# A nanobody against a bacterial GIY-YIG domain protein

Target, a bacterial GIY-YIG domain-containing protein: MYFTYILYSLINNQYYIGCTNNLNDRIKRHNSGKVRSTKSYKPWKLVYKEAYNTLSEARKRESQIKSWHKRATIEKLINGLIV

Starting nanobody: DVQLVESGGGLVQAGGSLRLSCAASGFTSSNSLWYWGRQAPGKGREWVSGILHFPNVTAYASSVKGRFTISRDNAKNTLYLQMNNLKPEDTALYYCVKNEVDEDDDYAGPNNKKYWGQGTQVTVSS

Predicted structure:
């Protein structure tokens, strides 16, 4: 089981989008400073996830969500207003 | 005329309680990150607790979890920090920070619109 997920920085007002096969472990790593791209802006909170059977599907969705760029569009996804 | 004004600090004995307030004025966005930080004498700044209206999220530093409660009153445009079971190590200048963002900004870009209060002193005697 693979996840496409969105984290929110509670100090820098920033979203991070990723994918993983172990969501709980990955969030813990982000918040313990073990991930270079996110360590400066911890703490991070999980605000959205989607499950997929394959890594390829999760990565495709991750790339799609990143391509939207705008905060407003990301927030509509989180709020369930778009798919 | 953006302003954040903290209040409610003071001297309290260990085990006691205080409620801090941060009154905000001049802000135009309701969907922004609002948080408490603190700075003990001779130490760096420490993030204490934050609240975001949407998505509806609260979080706490491990050092205060279970003892402190963050809340907001939207009608009064005021952020609160209820501090219970205070310890000498909680002694610090407590300040609030409000982060504003534009909905058209990139989701991954840094937010440079931070507004800081001057802080309120909390001193916990043993």
């Amino acid at each position: 089981m693979y996840f496409t997920y969105i984290l929110y920085s509670l100090i820098n007002n920033q979203y991070y989008i990723g994918c993983t096969n172990n969501l709980n472990d990955r969030i813990k790593r982000h918040n313990s400073g073990k991930v270079r791209s996110t360590k400066s802006y911890k703490p991070w909170k999980l605000v959205y996830k989607e499950a997929y059977n394959t890594l390829s599907e999760a990565r495709k969705r991750e790339s799609q969500i990143k391509s939207w760029h705008k905060r407003a569009t990301i927030e509509k996804l989180i709020n369930g207003l778009i798919v | 005329d953006v302003q954040l004004v903290e209040s409610g600090g003071g001297l309290v004995q260990a085990g006691g309680s205080l409620r801090l307030s941060c009154a905000a004025s001049g802000f135009t966005s309701s969907n922004s990150l609002w948080y408490w930080g603190r700075q003990a004498p001779g130490k760096g700044r420490e993030w204490v607790s934050g609240i975001l209206h949407f998505p509806n999220v609260t979080a706490y530093a491990s050092s205060v979890k279970g003892r402190f409660t963050i809340s907001r009153d939207n009608a009064k445009n005021t952020l609160y920090l209820q501090m219970n079971n205070l310890k000498p190590e909680d002694t610090a200048l407590y300040y609030c920070v409000k982060n504003e963002v534009d909905e058209d900004d990139d989701y991954a870009g840094p937010n440079n619109k931070k507004y800081w209060g001057q802080g309120t002193q909390v001193t916990v005697s043993s």

The target's site includes a loop from Leu10 to Asn12, strands bearing Tyr8, Asn13, Gln14 and Tyr15, and a largely helical stretch from Lys66 to Asn79. The nanobody meets it with its three binding loops, CDR1 to CDR3, and framework Trp47. Numbering is sequential along each chain, rather than by an antibody scheme.

All structures and changes in binding here are predicted, not measured. Each trial mutates the working design, the best nanobody so far.

## The target's Leu10 loop and nearby strands

Problem: The backbone of Ala108 in CDR3 hydrogen-bonds to target Gln14. Does serine in place of Ala108 make the nanobody a weaker binder?

Solution: No, predicted binding is about the same, and the mutation is not kept. Serine makes the same bond, which needs no particular side chain.

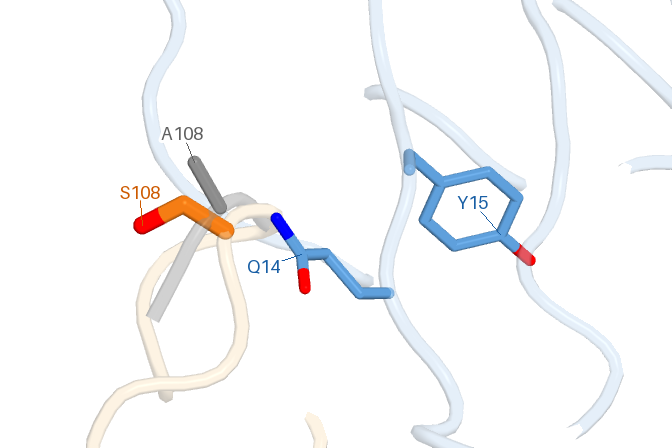
Serine in place of Ala108 near target Gln14 and Tyr15, with the old side chain gray, the new one orange and target residues blue. In every panel, a dashed line is a polar contact in that particular model; the text goes by what most predictions agree on, which may be fewer bonds.

Problem: Tyr35 in CDR1 rests against target Ile11, and Asp104 in CDR3 forms a salt bridge with target Lys70. How would asparagine in place of Tyr35, with glutamate in place of Asp104, change the interaction?

Solution: It is predicted to weaken it, and no reliable pose emerges. Asparagine may cover the hydrophobic isoleucine poorly, or the longer glutamate may misplace its charge.

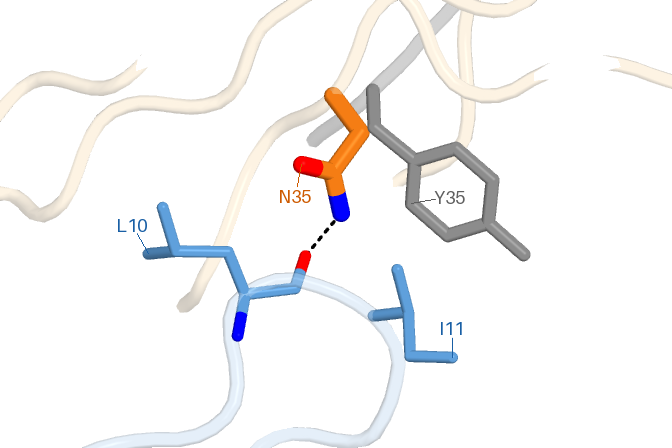
Asparagine in place of Tyr35, beside target Leu10 and Ile11.

Problem: Asn31 in CDR1 grazes target Glu75, and Leu52 in CDR2 lies against target Tyr8. Is binding gained or reduced with glutamine in place of Asn31 and lysine in place of Leu52?

Solution: Neither; the prediction hardly moves, and the working design stays. Gln31 finds no lasting partner, while Lys52 still touches Tyr8 and adds a salt bridge to Glu75. Nanobody Thr58 gains a backbone bond to target Lys45, but Pro55 leaves target Val47, so gains and losses may cancel.

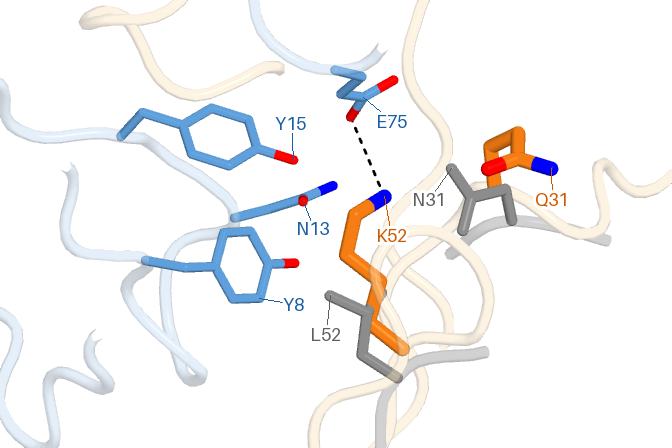
Lysine in place of Leu52 and glutamine in place of Asn31, with target Tyr8, Asn13, Tyr15 and Glu75.

Problem: Leu33 in CDR1 nestles against target Leu10, Ile11 and Asn13, and Phe54 in CDR2 touches target Asn79. Do proline in place of Leu33 and arginine in place of Phe54 weaken binding?

Solution: Yes, greatly in the prediction, which gives no dependable pose. Proline may distort CDR1, and arginine puts a charge where a nonpolar ring sat; either could be responsible.

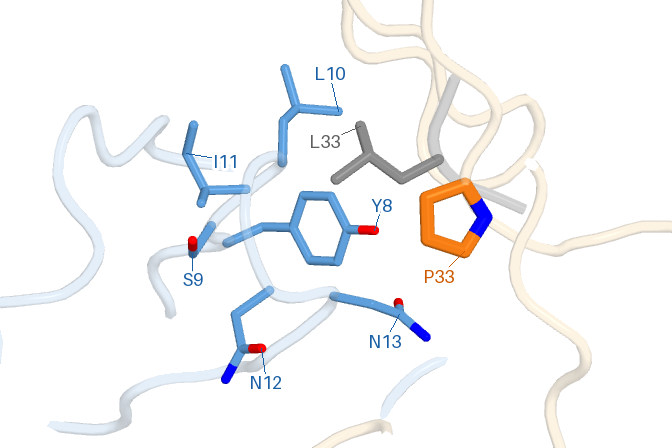
Proline in place of Leu33, beside target Tyr8 through Asn13.

Problem: Tyr35 contacts target Ile11, while Asn99 in CDR3 hydrogen-bonds to Ile11's backbone and both bonds to and lies against target Asn13. How would asparagine in place of Tyr35, with aspartate in place of Asn99, change the interaction?

Solution: It is expected to weaken it sharply, leaving the pose uncertain. Both pairs containing Asn35 lose ground, which casts suspicion on it without isolating it.

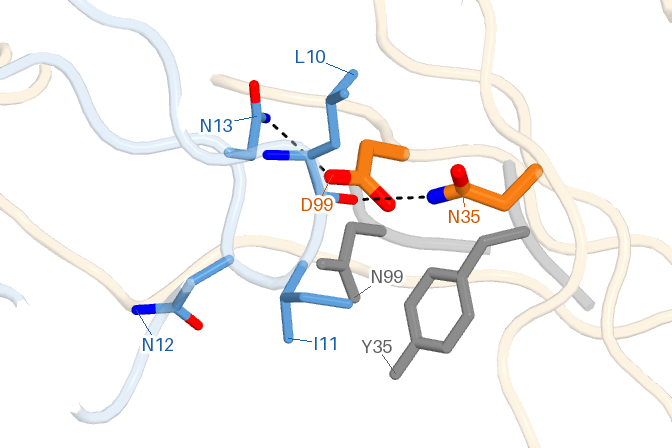
Aspartate in place of Asn99 and asparagine in place of Tyr35, near target Leu10 through Asn13.

## Around target Arg71, Ile11 and Asn13

Problem: Tyr107 in CDR3 makes backbone-to-backbone hydrogen bonds with target Tyr15 and His69, and fits against both, as well as Ile17, Lys66, Arg71 and Ile74. Is binding gained or reduced with leucine in place of Tyr107?

Solution: Reduced, by a large predicted margin, with no trustworthy pose. Leucine probably cannot fill the space occupied by the long, flat aromatic side chain.

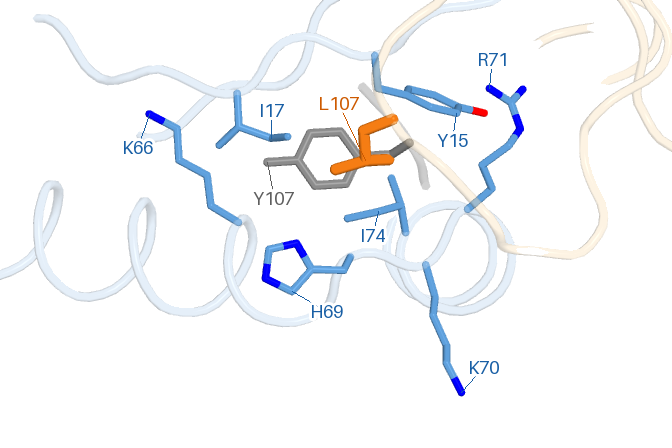
Leucine in place of Tyr107, among target Tyr15, Ile17, Lys66, His69, Arg71 and Ile74.

Problem: Tyr35 leans on target Ile11. Does arginine in place of Tyr35 make a weaker binder?

Solution: No, computed binding is essentially unchanged, and tyrosine stays. Arginine only brushes target Leu10 and Ile11. Nanobody Leu33, Thr58 and Ala59 gain contacts while Val101 and Glu103 lose some, suggesting that the interface can adjust to losing this ring.

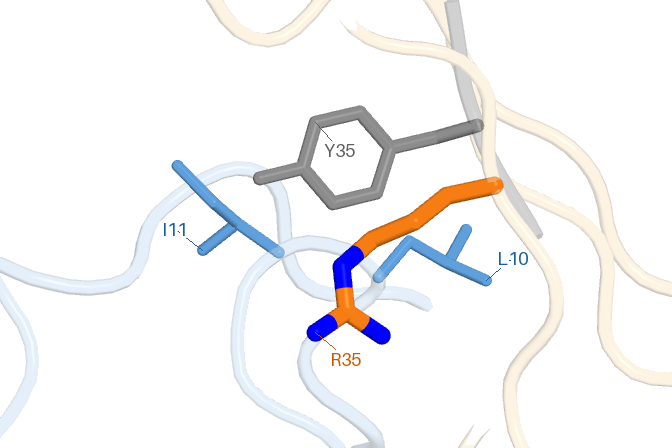
Arginine in place of Tyr35, beside target Leu10 and Ile11.

Problem: Asp105 in CDR3 lies against target Arg71, and their backbones share a hydrogen bond. How would glutamine in place of Asp105 change the interaction?

Solution: It would weaken it severely, according to the prediction, and no firm pose is found. Although the bond uses the backbone, the short acidic side chain may shape the loop or suit the positively charged surroundings.

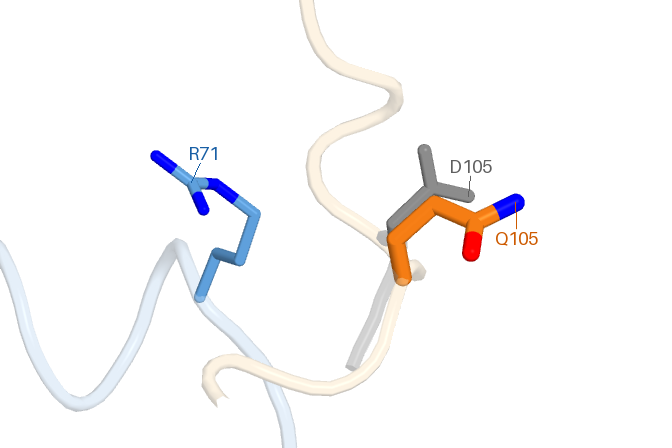
Glutamine in place of Asp105, next to target Arg71.

Problem: Asn31 skims target Glu75, and Ala108's backbone bonds to target Gln14. Is binding gained or reduced with lysine in place of Asn31 and serine in place of Ala108?

Solution: Gained, in the prediction, and both mutations enter the working design. Ser108 keeps the bond, while Lys31 just reaches target Asn13. Serine alone made little difference, pointing to lysine or the combination, but the contacts do not explain the gain.

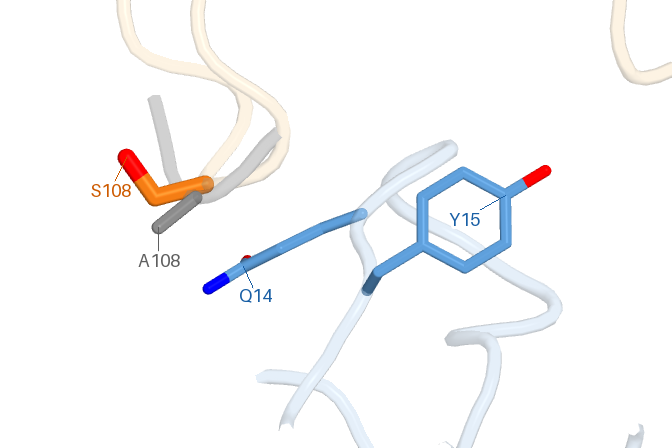
Serine in place of Ala108, near target Gln14 and Tyr15.

Problem: Leu33 sits against target Leu10, Ile11 and Asn13, and Asn112 in CDR3 hydrogen-bonds to the backbone of target Asn12. Do tyrosine in place of Leu33 and glutamine in place of Asn112 weaken binding?

Solution: Yes, predicted binding falls steeply, and the pose is unresolved. Both replacements are larger and may crowd the target's loop, though their effects cannot be separated.

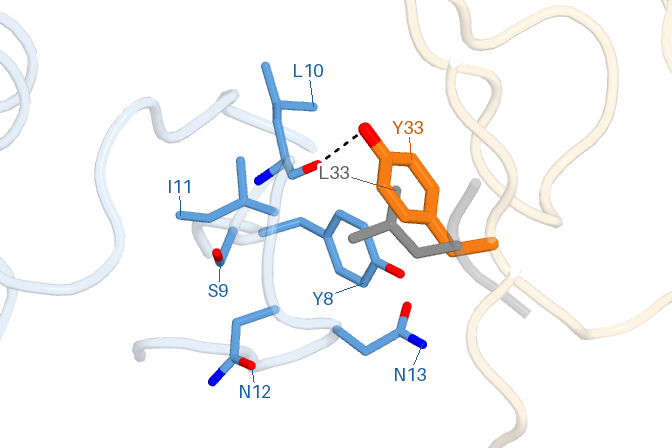
Tyrosine in place of Leu33, beside target Tyr8 through Asn13.

## Along CDR3

Problem: Asn99 touches target Asn13 and bonds to it through the backbone, while Gly109 grazes target Asn12 and Gln14. How would aspartate in place of Asn99, with asparagine in place of Gly109, change the interaction?

Solution: It is predicted to strengthen it, and both are carried forward. Asp99 adds a hydrogen bond to Asn13, whose amide suits a carboxylate partner; Asn109 has no consistent contact. Nanobody Asp105 and Tyr107 now press on target Arg71, and Pro110 on Gln14. The loop may be better seated, but neither mutation can claim sole credit.

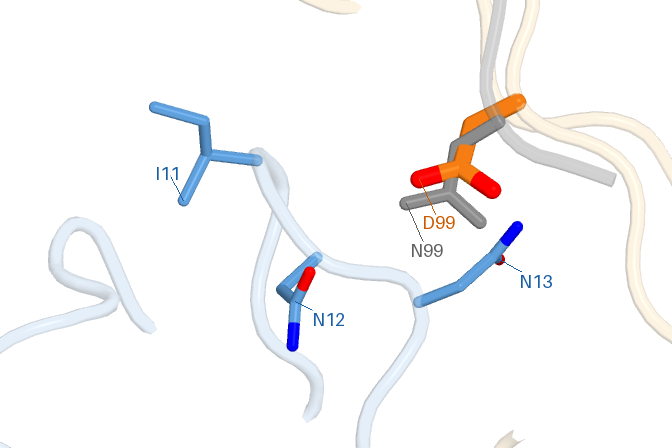
Aspartate in place of Asn99, near target Ile11, Asn12 and Asn13.

Problem: Glu103 touches target Ala72 and pairs with its backbone, while Tyr107 sits among target Tyr15, Ile17, Lys66, His69, Arg71 and Ile74. Is binding gained or reduced with phenylalanine in place of Glu103 and methionine in place of Tyr107?

Solution: Greatly reduced, by prediction, with no credible pose. As with leucine, losing the ring at 107 is a plausible cause, though Phe103 may contribute.

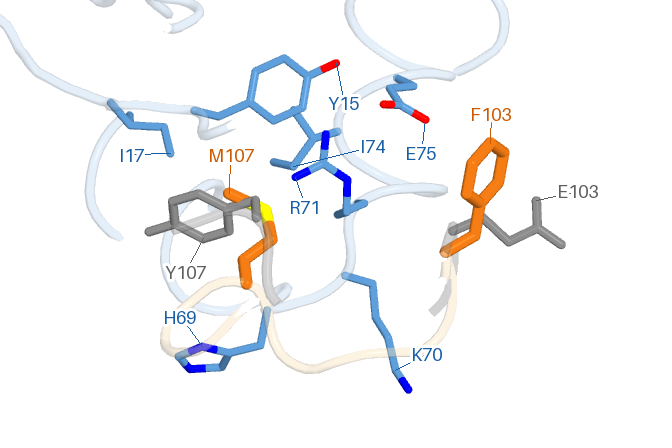
Methionine in place of Tyr107 and phenylalanine in place of Glu103, with target Tyr15, Ile17, His69, Arg71 and Glu75.

Problem: Asp106 lightly touches target His69 and Arg71, and Pro110 rests on target Gln14. Do asparagine in place of Asp106 and tyrosine in place of Pro110 make a weaker binder?

Solution: Yes, a far weaker one in the model. Asn106 keeps the faint contacts, but Tyr110 holds none steadily, and nanobody Asp105 stops packing against Arg71. Losing proline's rigidity or aspartate's charge may unsettle the loop.

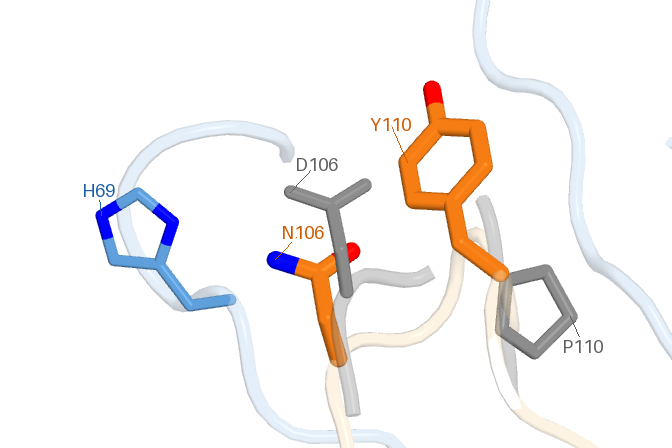
Tyrosine in place of Pro110 and asparagine in place of Asp106, with target His69 and the old nanobody laid onto the new pose.

Problem: Asp99 touches target Asn13 and bonds to it twice, and Ser108's backbone bonds to target Gln14. How would asparagine in place of both Asp99 and Ser108 change the interaction?

Solution: It likely wouldn't change predicted binding, and neither is adopted. The bonds persist, and Asn99 gains one to target Ile11's backbone as nanobody Lys114 loses its own. Nanobody Pro110 and Asn112 add contacts with Asn13. A charge at 99 therefore seems dispensable.

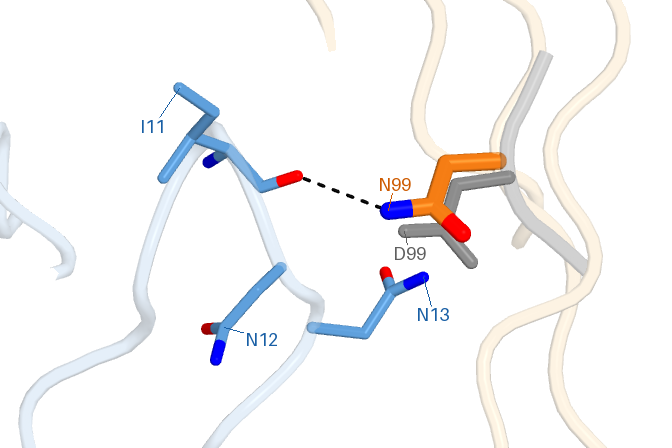
Asparagine in place of Asp99, near target Ile11, Asn12 and Asn13.

Problem: Asp102 makes only glancing contact with target Arg71. Is binding gained or reduced with serine in place of Asp102?

Solution: Gained, as computed, and serine joins the working design. Its contact is equally faint, so the interface offers no explanation. Removing one charge from a run of acidic residues might ease repulsion within CDR3.

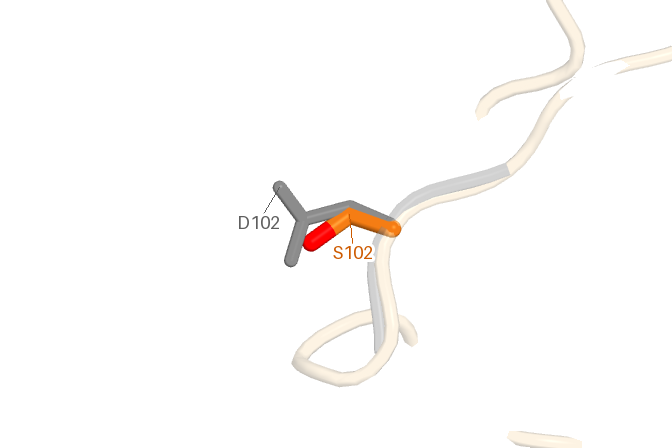
Serine in place of Asp102, with no target residue close enough to be drawn.

Problem: Lys114 hydrogen-bonds to the backbone of target Ile11. Does arginine in place of Lys114 weaken binding?

Solution: Yes, the predicted loss is large. The bond survives, but nanobody Leu33, Tyr35 and Trp47 lose packing against target Asn13, Ile11 and Leu10, respectively, and Glu103 nears the like-charged target Glu75. Despite new contacts from nanobody Leu33 and Ala59, the bulkier arginine appears to push the interface out of register.

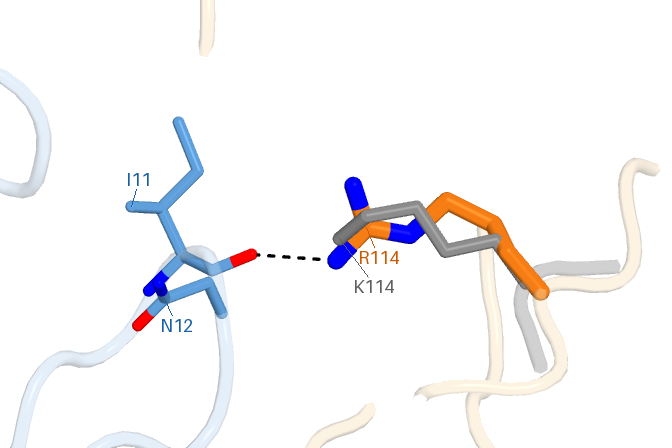
Arginine in place of Lys114, beside target Ile11 and Asn12.

Problem: Asp105 touches target Arg71 and pairs with its backbone, while Tyr107 fills the pocket lined by target Tyr15, Ile17 and their neighbours. How would asparagine in place of Asp105, with valine in place of Tyr107, change the interaction?

Solution: It is predicted to weaken it greatly. Both keep their backbone bonds, but Val107 misses target Ile17 and Lys66, and Asn105 no longer packs on Arg71. Nanobody Asp106 and Asn112 gain hydrogen bonds while Thr58 loses one. Backbone pairing seems insufficient without suitable side chains.

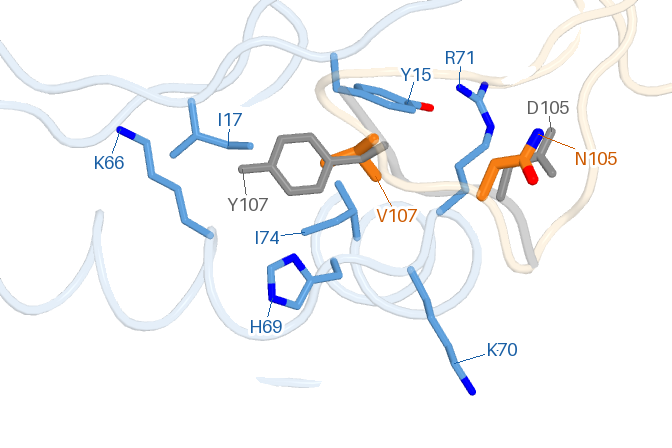
Valine in place of Tyr107 and asparagine in place of Asp105, with target Tyr15, Ile17, Lys66, His69, Arg71 and Ile74.

## CDR2 and target Tyr8

Problem: Leu52 lies against target Tyr8. Is binding gained or reduced with alanine in place of Leu52?

Solution: Gained, in the prediction, and alanine is kept. It still touches Tyr8, now joined by nanobody Pro55 and Val57, and Pro55 also reaches target Tyr15. Nanobody Asp105 and Tyr107 lose packing on target Arg71. A small side chain probably lets CDR2 settle closer than leucine or lysine allows.

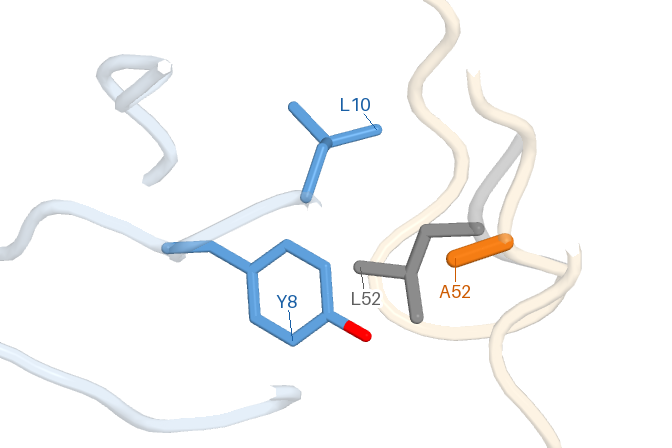
Alanine in place of Leu52, near target Tyr8 and Leu10.

## What the target wants from a binder

The best design carries Lys31, Ala52, Asp99, Ser102, Ser108 and Asn109. It is predicted to bind far better than the start, with a confidently modelled interface.

Final nanobody: DVQLVESGGGLVQAGGSLRLSCAASGFTSSKSLWYWGRQAPGKGREWVSGIAHFPNVTAYASSVKGRFTISRDNAKNTLYLQMNNLKPEDTALYYCVKDEVSEDDDYSNPNNKKYWGQGTQVTVSS

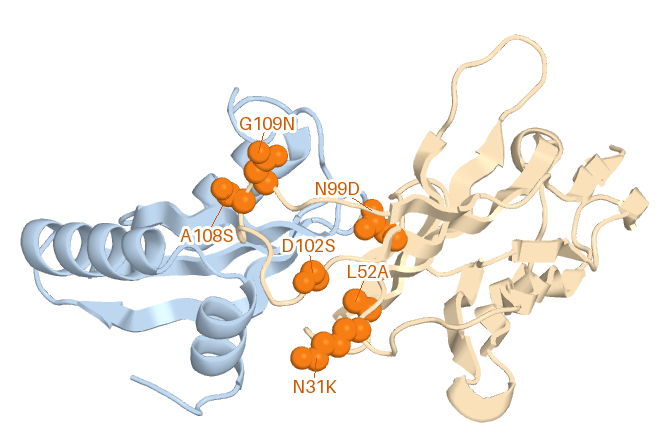
The final complex, with the target pale blue, the nanobody pale orange and side chains that differ from the start as orange spheres.

The predictions favor a CDR3 that pairs its backbone with target Tyr15, His69, Arg71 and Ala72, with tyrosine at 107 and aspartate at 105. Around target Leu10 and Ile11, they favor hydrophobic cover from nanobody Leu33 and Trp47, with Lys114 bonding to the target's backbone. Position 35 accepts tyrosine or arginine, and either aspartate or asparagine at 99 can engage target Asn13.

They also favor a small residue at 52, with nanobody Pro55 and Val57 against target Tyr8, and serine over aspartate at 102. Position 108 is permissive.

The changes to avoid, on these predictions, are nonaromatic replacements for Tyr107, glutamine at 105 and arginine at 114. Asparagine at 35 and replacements for nanobody Leu33 or Pro110 also look risky, though they appear only alongside other mutations.